# Mutations of an antibody Fv against a bacterial DUF2442 domain-containing protein

Target, a DUF2442 domain-containing protein: MNPRVKDVKPNQDYTITLTFDNNEVKIFDMKPYLNKGIFEELNDINLFNTVKPFLGSIQWKNGQDLCPDTLYLDSKSLTKVSS

Starting Fv, numbered sequentially along each chain: VH: EVQLQESGPSLVKPSQTLSLTCSVTGDSVTSYLWSWIRKFPGNKLEYMGYIDFDGDTHYHPSLKSRISITRDTSKNQYYLQLNSVTTEDTATYYCASEDDLVWGAGTTVTVSS VL: DIVLTQSPATLSVTPGDSVSLSCRASQSVEFDLHWYQQKSHESPRLLIKYASTRASGIPSRFSGSGSGTDFTLSINSVETEDFGMYFCQQSLYEIDTFGGGTKLEIK

Structure prediction before any mutation:
Amino acid sequence: MNPRVKDVKPNQDYTITLTFDNNEVKIFDMKPYLNKGIFEELNDINLFNTVKPFLGSIQWKNGQDLCPDTLYLDSKSLTKVSS
Amino acid sequence: EVQLQESGPSLVKPSQTLSLTCSVTGDSVTSYLWSWIRKFPGNKLEYMGYIDFDGDTHYHPSLKSRISITRDTSKNQYYLQLNSVTTEDTATYYCASEDDLVWGAGTTVTVSS
Amino acid sequence: DIVLTQSPATLSVTPGDSVSLSCRASQSVEFDLHWYQQKSHESPRLLIKYASTRASGIPSRFSGSGSGTDFTLSINSVETEDFGMYFCQQSLYEIDTFGGGTKLEIK
């Protein structure tokens, strides 16, 4: 099972900074999702900024969420784990 | 799609500095992590180090005294310098995107007098 | 340093056989283990990322499994183009490490 999200920070450019439970920090780009169905509302930056950690993934105030595996596998690394 | 291409000399004399360039298209060298990897004769791979989005560098401990990774954001390129080379530095050198797991085509460098 | 040990070193098979290649890490790398194919004079070709996710364009006969310290690459019904070298890579810890490789060759 891939690492799960324990913290999230929304960014002004519609990316989100994710901290995973193995302490990796990654950045996920939401822009490809903003023209797709329930995610279209997230073009409102005030709604986008409501994102919180939720059950190992993330969720916005109006209930939009993403698969936790998608968040891990499709994010790009900002840090690595010290050995 | 990110693409990487190595360039530089194919022959370097012992004690000289090996200098290679990685040209990146499809993403910015100021984003994420960009690495250098080499493959020795005999197929052993060694991760040499990377430069992160802030420009900080992280090197394999065995190379720290001789290696430098730098970048030029205006050209969207990053560079490898390896000082004081010996014949043991003969290898195929690759640049790579750490997160996309995409490698360049590789450039073979021979260290010989 | 995280040591990745690949076994077997060489695997001789007939096209149509199914095979499994092993990569064992000296300590847990969680899911941050990737598999590559490399043929002579080519750059490595990513097959599997993060233990089990096939890279774009990779045939379904390739699959990956495992987590922590024990990882397997499986090839169901080997085809003639599959012969070559296979490497694993861990990317969890600050300096990535690679396995020594498994050569898949025709019997």

All structures and all changes in binding described here are computed, not measured.

## Light D96Y

The model suggests that light D96Y, in CDR-L3, leaves affinity lower than before. Neither this candidate nor the template, here the starting Fv, docks reliably, so contacts cannot explain the result.

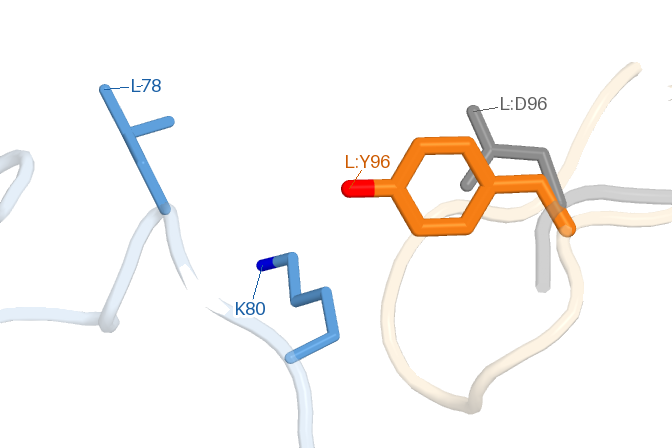
Light D96Y near target L78 and K80, with the old binder overlaid on the new pose (old side chain gray, new orange, target residues blue). The close-ups each come from a single predicted structure, whose polar contacts are dashed; some don't hold up in repeat predictions, and the text doesn't count them.

## Heavy D100Y

If heavy D100Y is made in CDR-H3, the binder is expected to bind worse. An aromatic ring again replaces a negative charge, and the pose remains too uncertain to interpret.

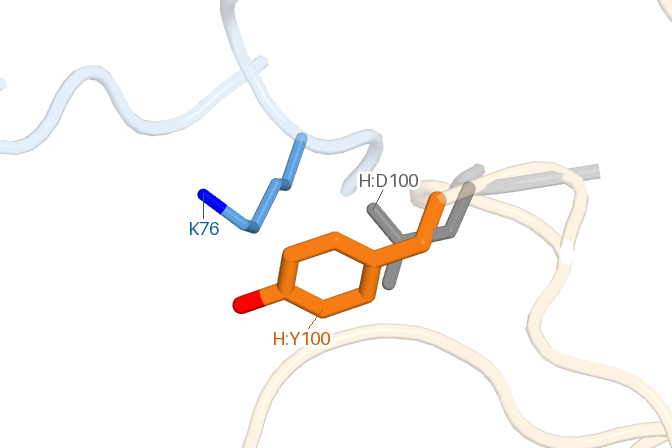
Heavy D100Y with target K76.

## Light Y93R

Owing to light Y93R, the predicted complex weakens. This CDR-L3 position trades its ring for a flexible cation, with no dependable contacts to compare.

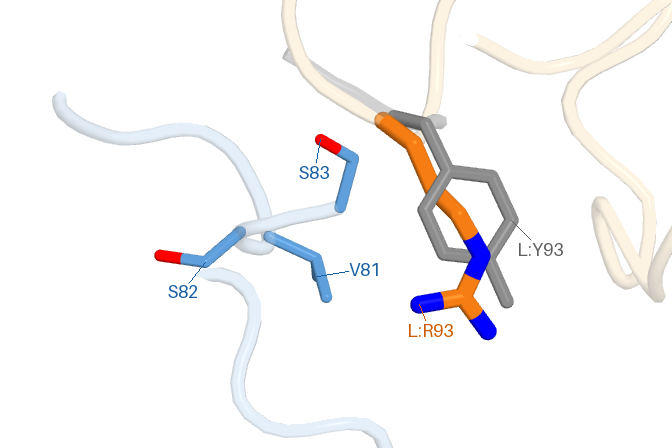
Light Y93R with target V81, S82 and S83.

## Light L92D

Assessed for binding, the light L92D candidate is predicted to bind less strongly than the template. A hydrophobic CDR-L3 residue becomes acidic, and docking stays unresolved.

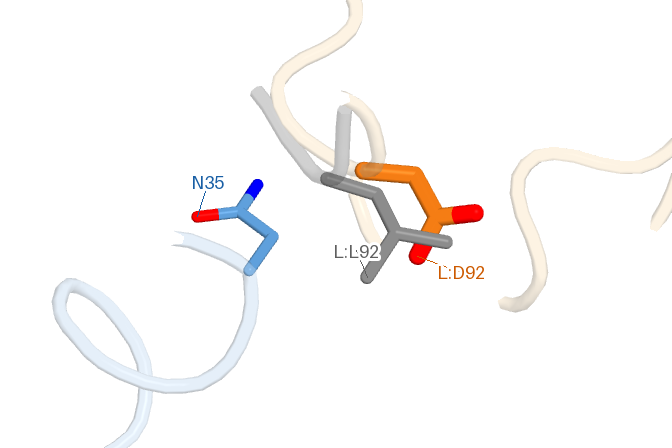
Light L92D near target N35, with the old binder overlaid on the new pose.

## Heavy L33Y

The model suggests that heavy L33Y leaves affinity about where it was. The larger CDR-H1 side chain does not settle the pose, and the starting Fv remains the template.

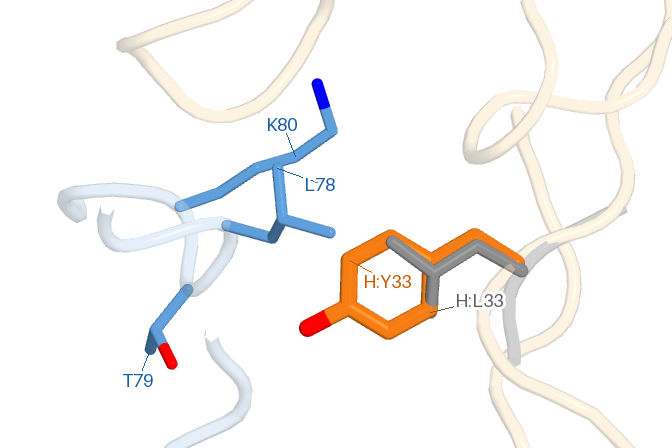
Heavy L33Y near target L78, T79 and K80, with the old binder overlaid on the new pose.

## Light D32N

With light D32N, the binder is expected to bind better. A well-defined pose emerges, in which the new CDR-L1 asparagine hydrogen-bonds to target Y72. The amide keeps the size of aspartate but drops its charge and can donate hydrogen bonds, which probably suits a site near the acidic target E24. This candidate becomes the template.

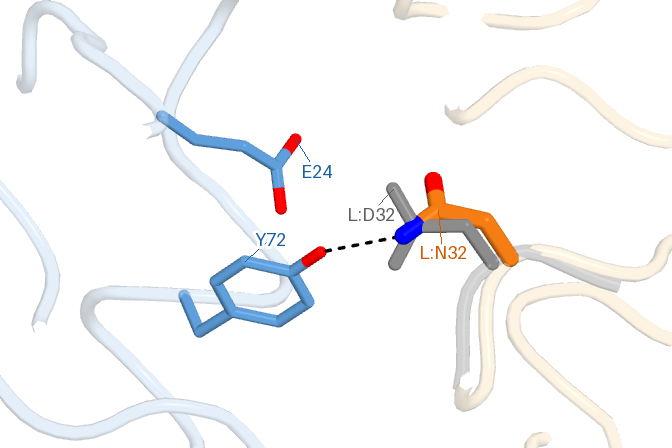
Light D32N with target E24 and Y72.

## Light L92R

Owing to light L92R, the predicted complex weakens greatly. In the template, light L92 rests against target E24 and V81 and forms a main-chain hydrogen bond with V81. With arginine, the pose becomes uncertain again. Since aspartate also fares poorly, the site seems to prefer a hydrophobic residue to either charge.

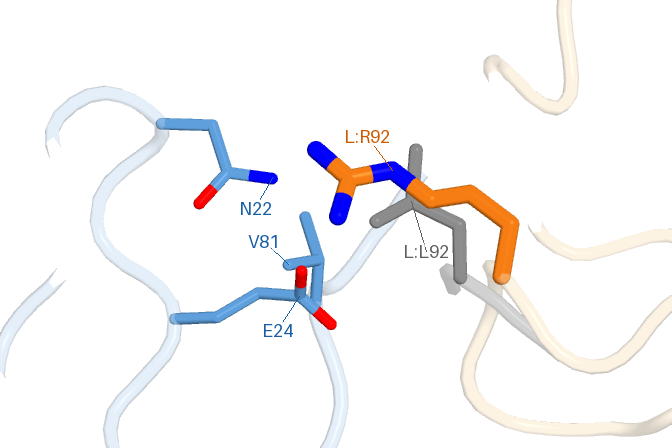
Light L92R with target N22, E24 and V81.

## Heavy D99S

The heavy D99S candidate is predicted to bind far more strongly than the template. In CDR-H3, the aspartate lies against target K76 and S77 and hydrogen-bonds to both the side chain and backbone of S77. Serine keeps only the K76 contact and the backbone bond, while heavy L33 gains contact with target L78. A smaller, neutral residue may let the loop sit more comfortably without burying a charge. The mutation is carried forward.

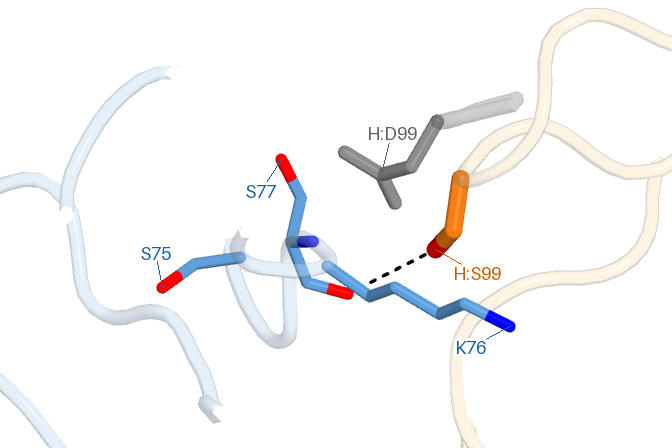
Heavy D99S with target S75, K76 and S77.

## Light Y93D

The model suggests that light Y93D leaves affinity far lower than before. The tyrosine lies against target V81 and S83. Aspartate instead hydrogen-bonds to S83 and, through its backbone, to target K80, while light L92 loses contact with target E24. These polar bonds apparently cannot replace the ring's broad surface.

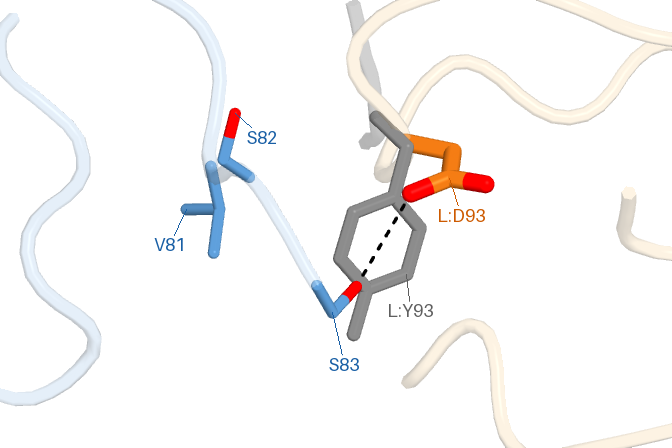
Light Y93D with target V81, S82 and S83.

## Heavy S99N

If heavy S99N is made, the binder is expected to bind much worse. Asparagine keeps serine's contact with target K76 and its bond to the target S77 backbone, and also presses against S77. The contacts show no obvious defect. However, asparagine resembles the original aspartate in size, suggesting that bulk matters here even without charge.

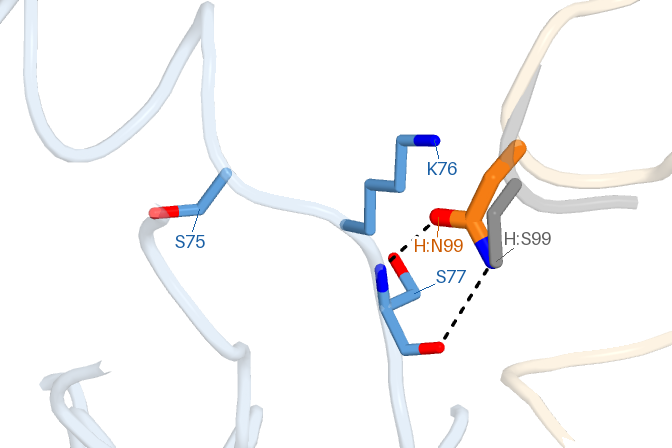
Heavy S99N with target S75, K76 and S77.

## Heavy S99L

Owing to heavy S99L, the predicted complex weakens sharply. The binder shifts, and leucine meets target V25 instead of K76 and S77. Heavy D27 loses its salt bridge to target K76, and heavy Y32 leaves target I27 and K76 for V25 and a hydrogen bond to the L78 backbone. Heavy F53 reaches target N23. Leucine, bulky and lacking a hydroxyl, seems not to fit the serine's site.

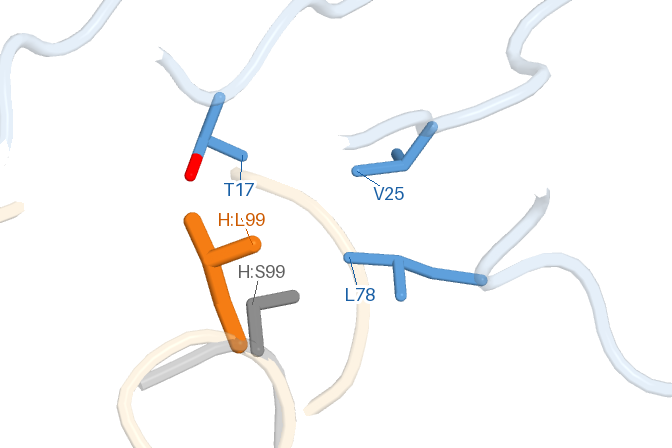
Heavy S99L near target T17, V25 and L78, with the old binder overlaid on the new pose.

## Light Y93N

The light Y93N candidate is predicted to bind less strongly than the template. Its backbone hydrogen-bonds to target K80, but the ring's contacts with target V81 and S83 disappear. Neighboring light L92 loses its hold on target E24 and V81, including the main-chain bond, although light K49 gains a bond to the target L73 backbone. The tyrosine may therefore also help position its neighbor.

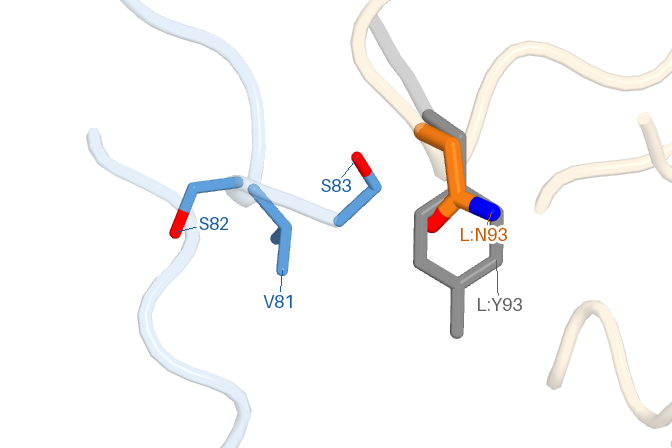
Light Y93N with target V81, S82 and S83.

## Heavy S99M, light S91W and light L92K

The model suggests that heavy S99M, light S91W and light L92K together leave affinity far lower than before. No reliable pose survives. Methionine enlarges the serine beside target K76 and S77, tryptophan replaces a serine that only grazes target K80, and lysine puts a charge where leucine meets target E24 and V81. Crowding and charge are both plausible causes, but no single mutation can be blamed.

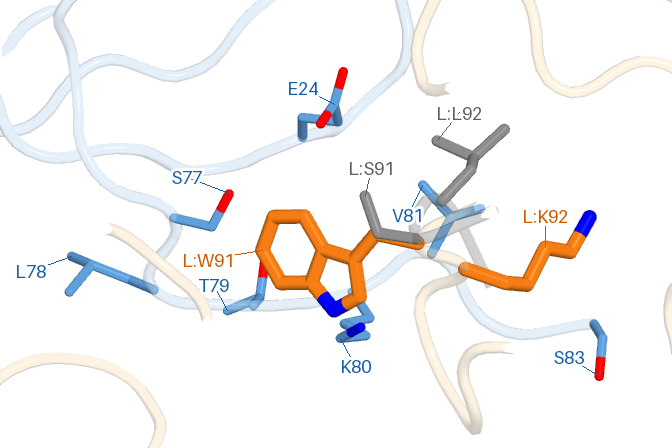
Light L92K and S91W near target E24, S77, L78, T79, K80, V81 and S83, with the candidate overlaid on the template's pose.

## Light K49R

If light K49R is made, the binder is expected to bind better. The framework lysine only brushes target L73, whereas arginine hydrogen-bonds to the L73 backbone and forms a salt bridge with target D74. Its longer reach and multiple donors probably let it engage both of these helix residues at once. This candidate becomes the template.

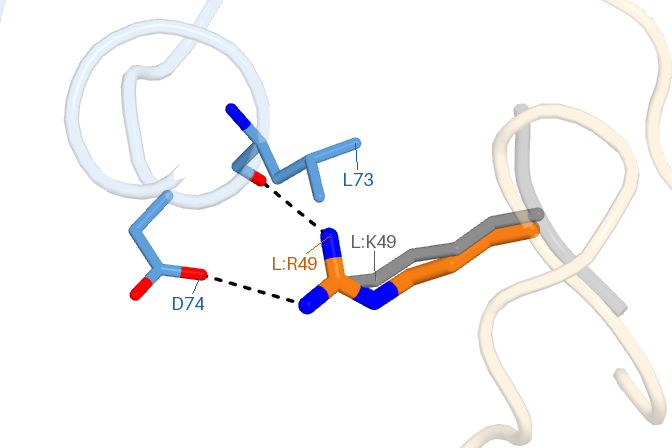
Light K49R with target L73 and D74.

## Light Y93E

Owing to light Y93E, the predicted complex weakens considerably. Glutamate still reaches target S83 and bonds to target K80 through its backbone, but gives up the tyrosine's contact with target V81. Light S91 loses its backbone bond to K80, and light L92 parts from target E24. Length alone does not appear to substitute for the ring.

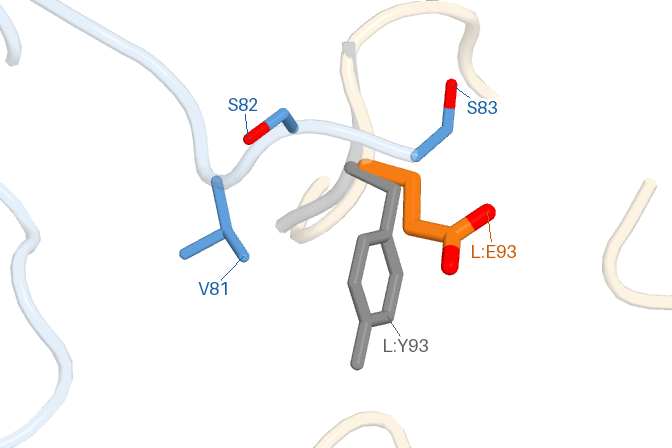
Light Y93E with target V81, S82 and S83.

## Light E30G, F31R and L92I

The candidate combining light E30G, F31R and L92I is predicted to bind more strongly than the template. In CDR-L1, glycine gives up the glutamate's hydrogen bond to target N22 but removes a negative charge close to target E24. Arginine preserves the phenylalanine's contacts with target M1 and N2 and adds a hydrogen bond to N2. In CDR-L3, isoleucine keeps leucine's interactions with target E24 and V81.

Elsewhere, the backbone bond to target K80 passes from light S91 to light Y93, heavy L33 loses contact with K80, and light E94 loses a main-chain bond with target V81. Relieved repulsion and the bond to N2 may both help, but the mutations are not tested separately. All three are retained.

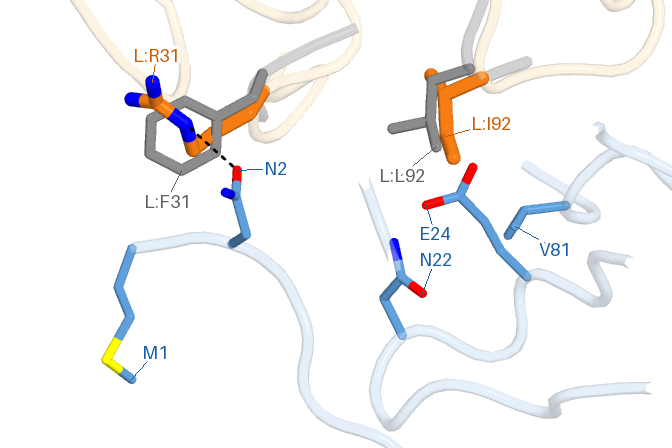
Light L92I and F31R with target M1, N2, N22, E24 and V81.

## The resulting design

The best design carries heavy D99S and light E30G, F31R, D32N, K49R and L92I. It has a confidently modelled interface and is predicted to bind far better than the starting Fv.

Its sequence is: VH: EVQLQESGPSLVKPSQTLSLTCSVTGDSVTSYLWSWIRKFPGNKLEYMGYIDFDGDTHYHPSLKSRISITRDTSKNQYYLQLNSVTTEDTATYYCASESDLVWGAGTTVTVSS VL: DIVLTQSPATLSVTPGDSVSLSCRASQSVGRNLHWYQQKSHESPRLLIRYASTRASGIPSRFSGSGSGTDFTLSINSVETEDFGMYFCQQSIYEIDTFGGGTKLEIK

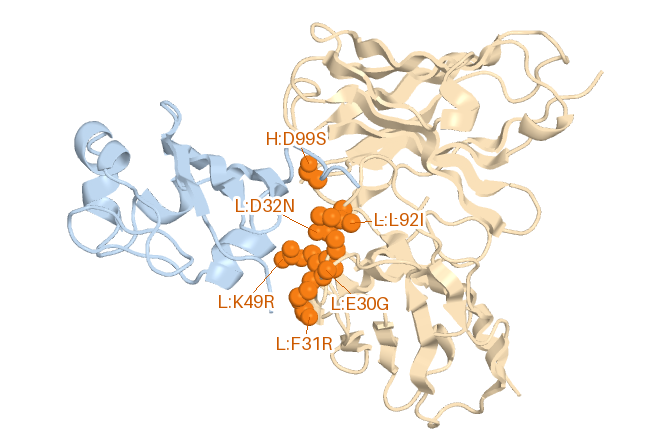
The final complex, with the target pale blue, the binder pale orange and side chains that differ from the start as orange spheres.

## What the predictions favor

The target's C-terminal stretch carries much of the interface, and the predictions favor acidic partners for its lysines. Heavy D27 and D100 pair with target K76, and heavy E98 and light D96 with target K80. This may explain why tyrosine fares poorly at heavy 100 and light 96. Around these pairs, heavy Y32 covers target I27 and K76, heavy L33 and F53 meet target L78, and heavy Y50 lies against K80. Heavy 99 favors a small serine that bonds to the target S77 backbone.

At target V81, the favored residues are leucine or isoleucine at light 92 and tyrosine at light 93, which extends along target S82 and S83. Nearer the target's helix and strands, hydrogen-bond donors are preferred: asparagine at light 32 for target E24 and Y72, and arginine at light 49 for target L73 and D74. Light Y50 supports them by bonding to target K26 and resting on Y72 and L73. Arginine at light 31 suits the target's N-terminus, though its own contribution is unresolved.

The predictions disfavor residues larger than serine at heavy 99, charge at light 92, loss of the ring at light 93 and, more tentatively, acidic side chains near target E24.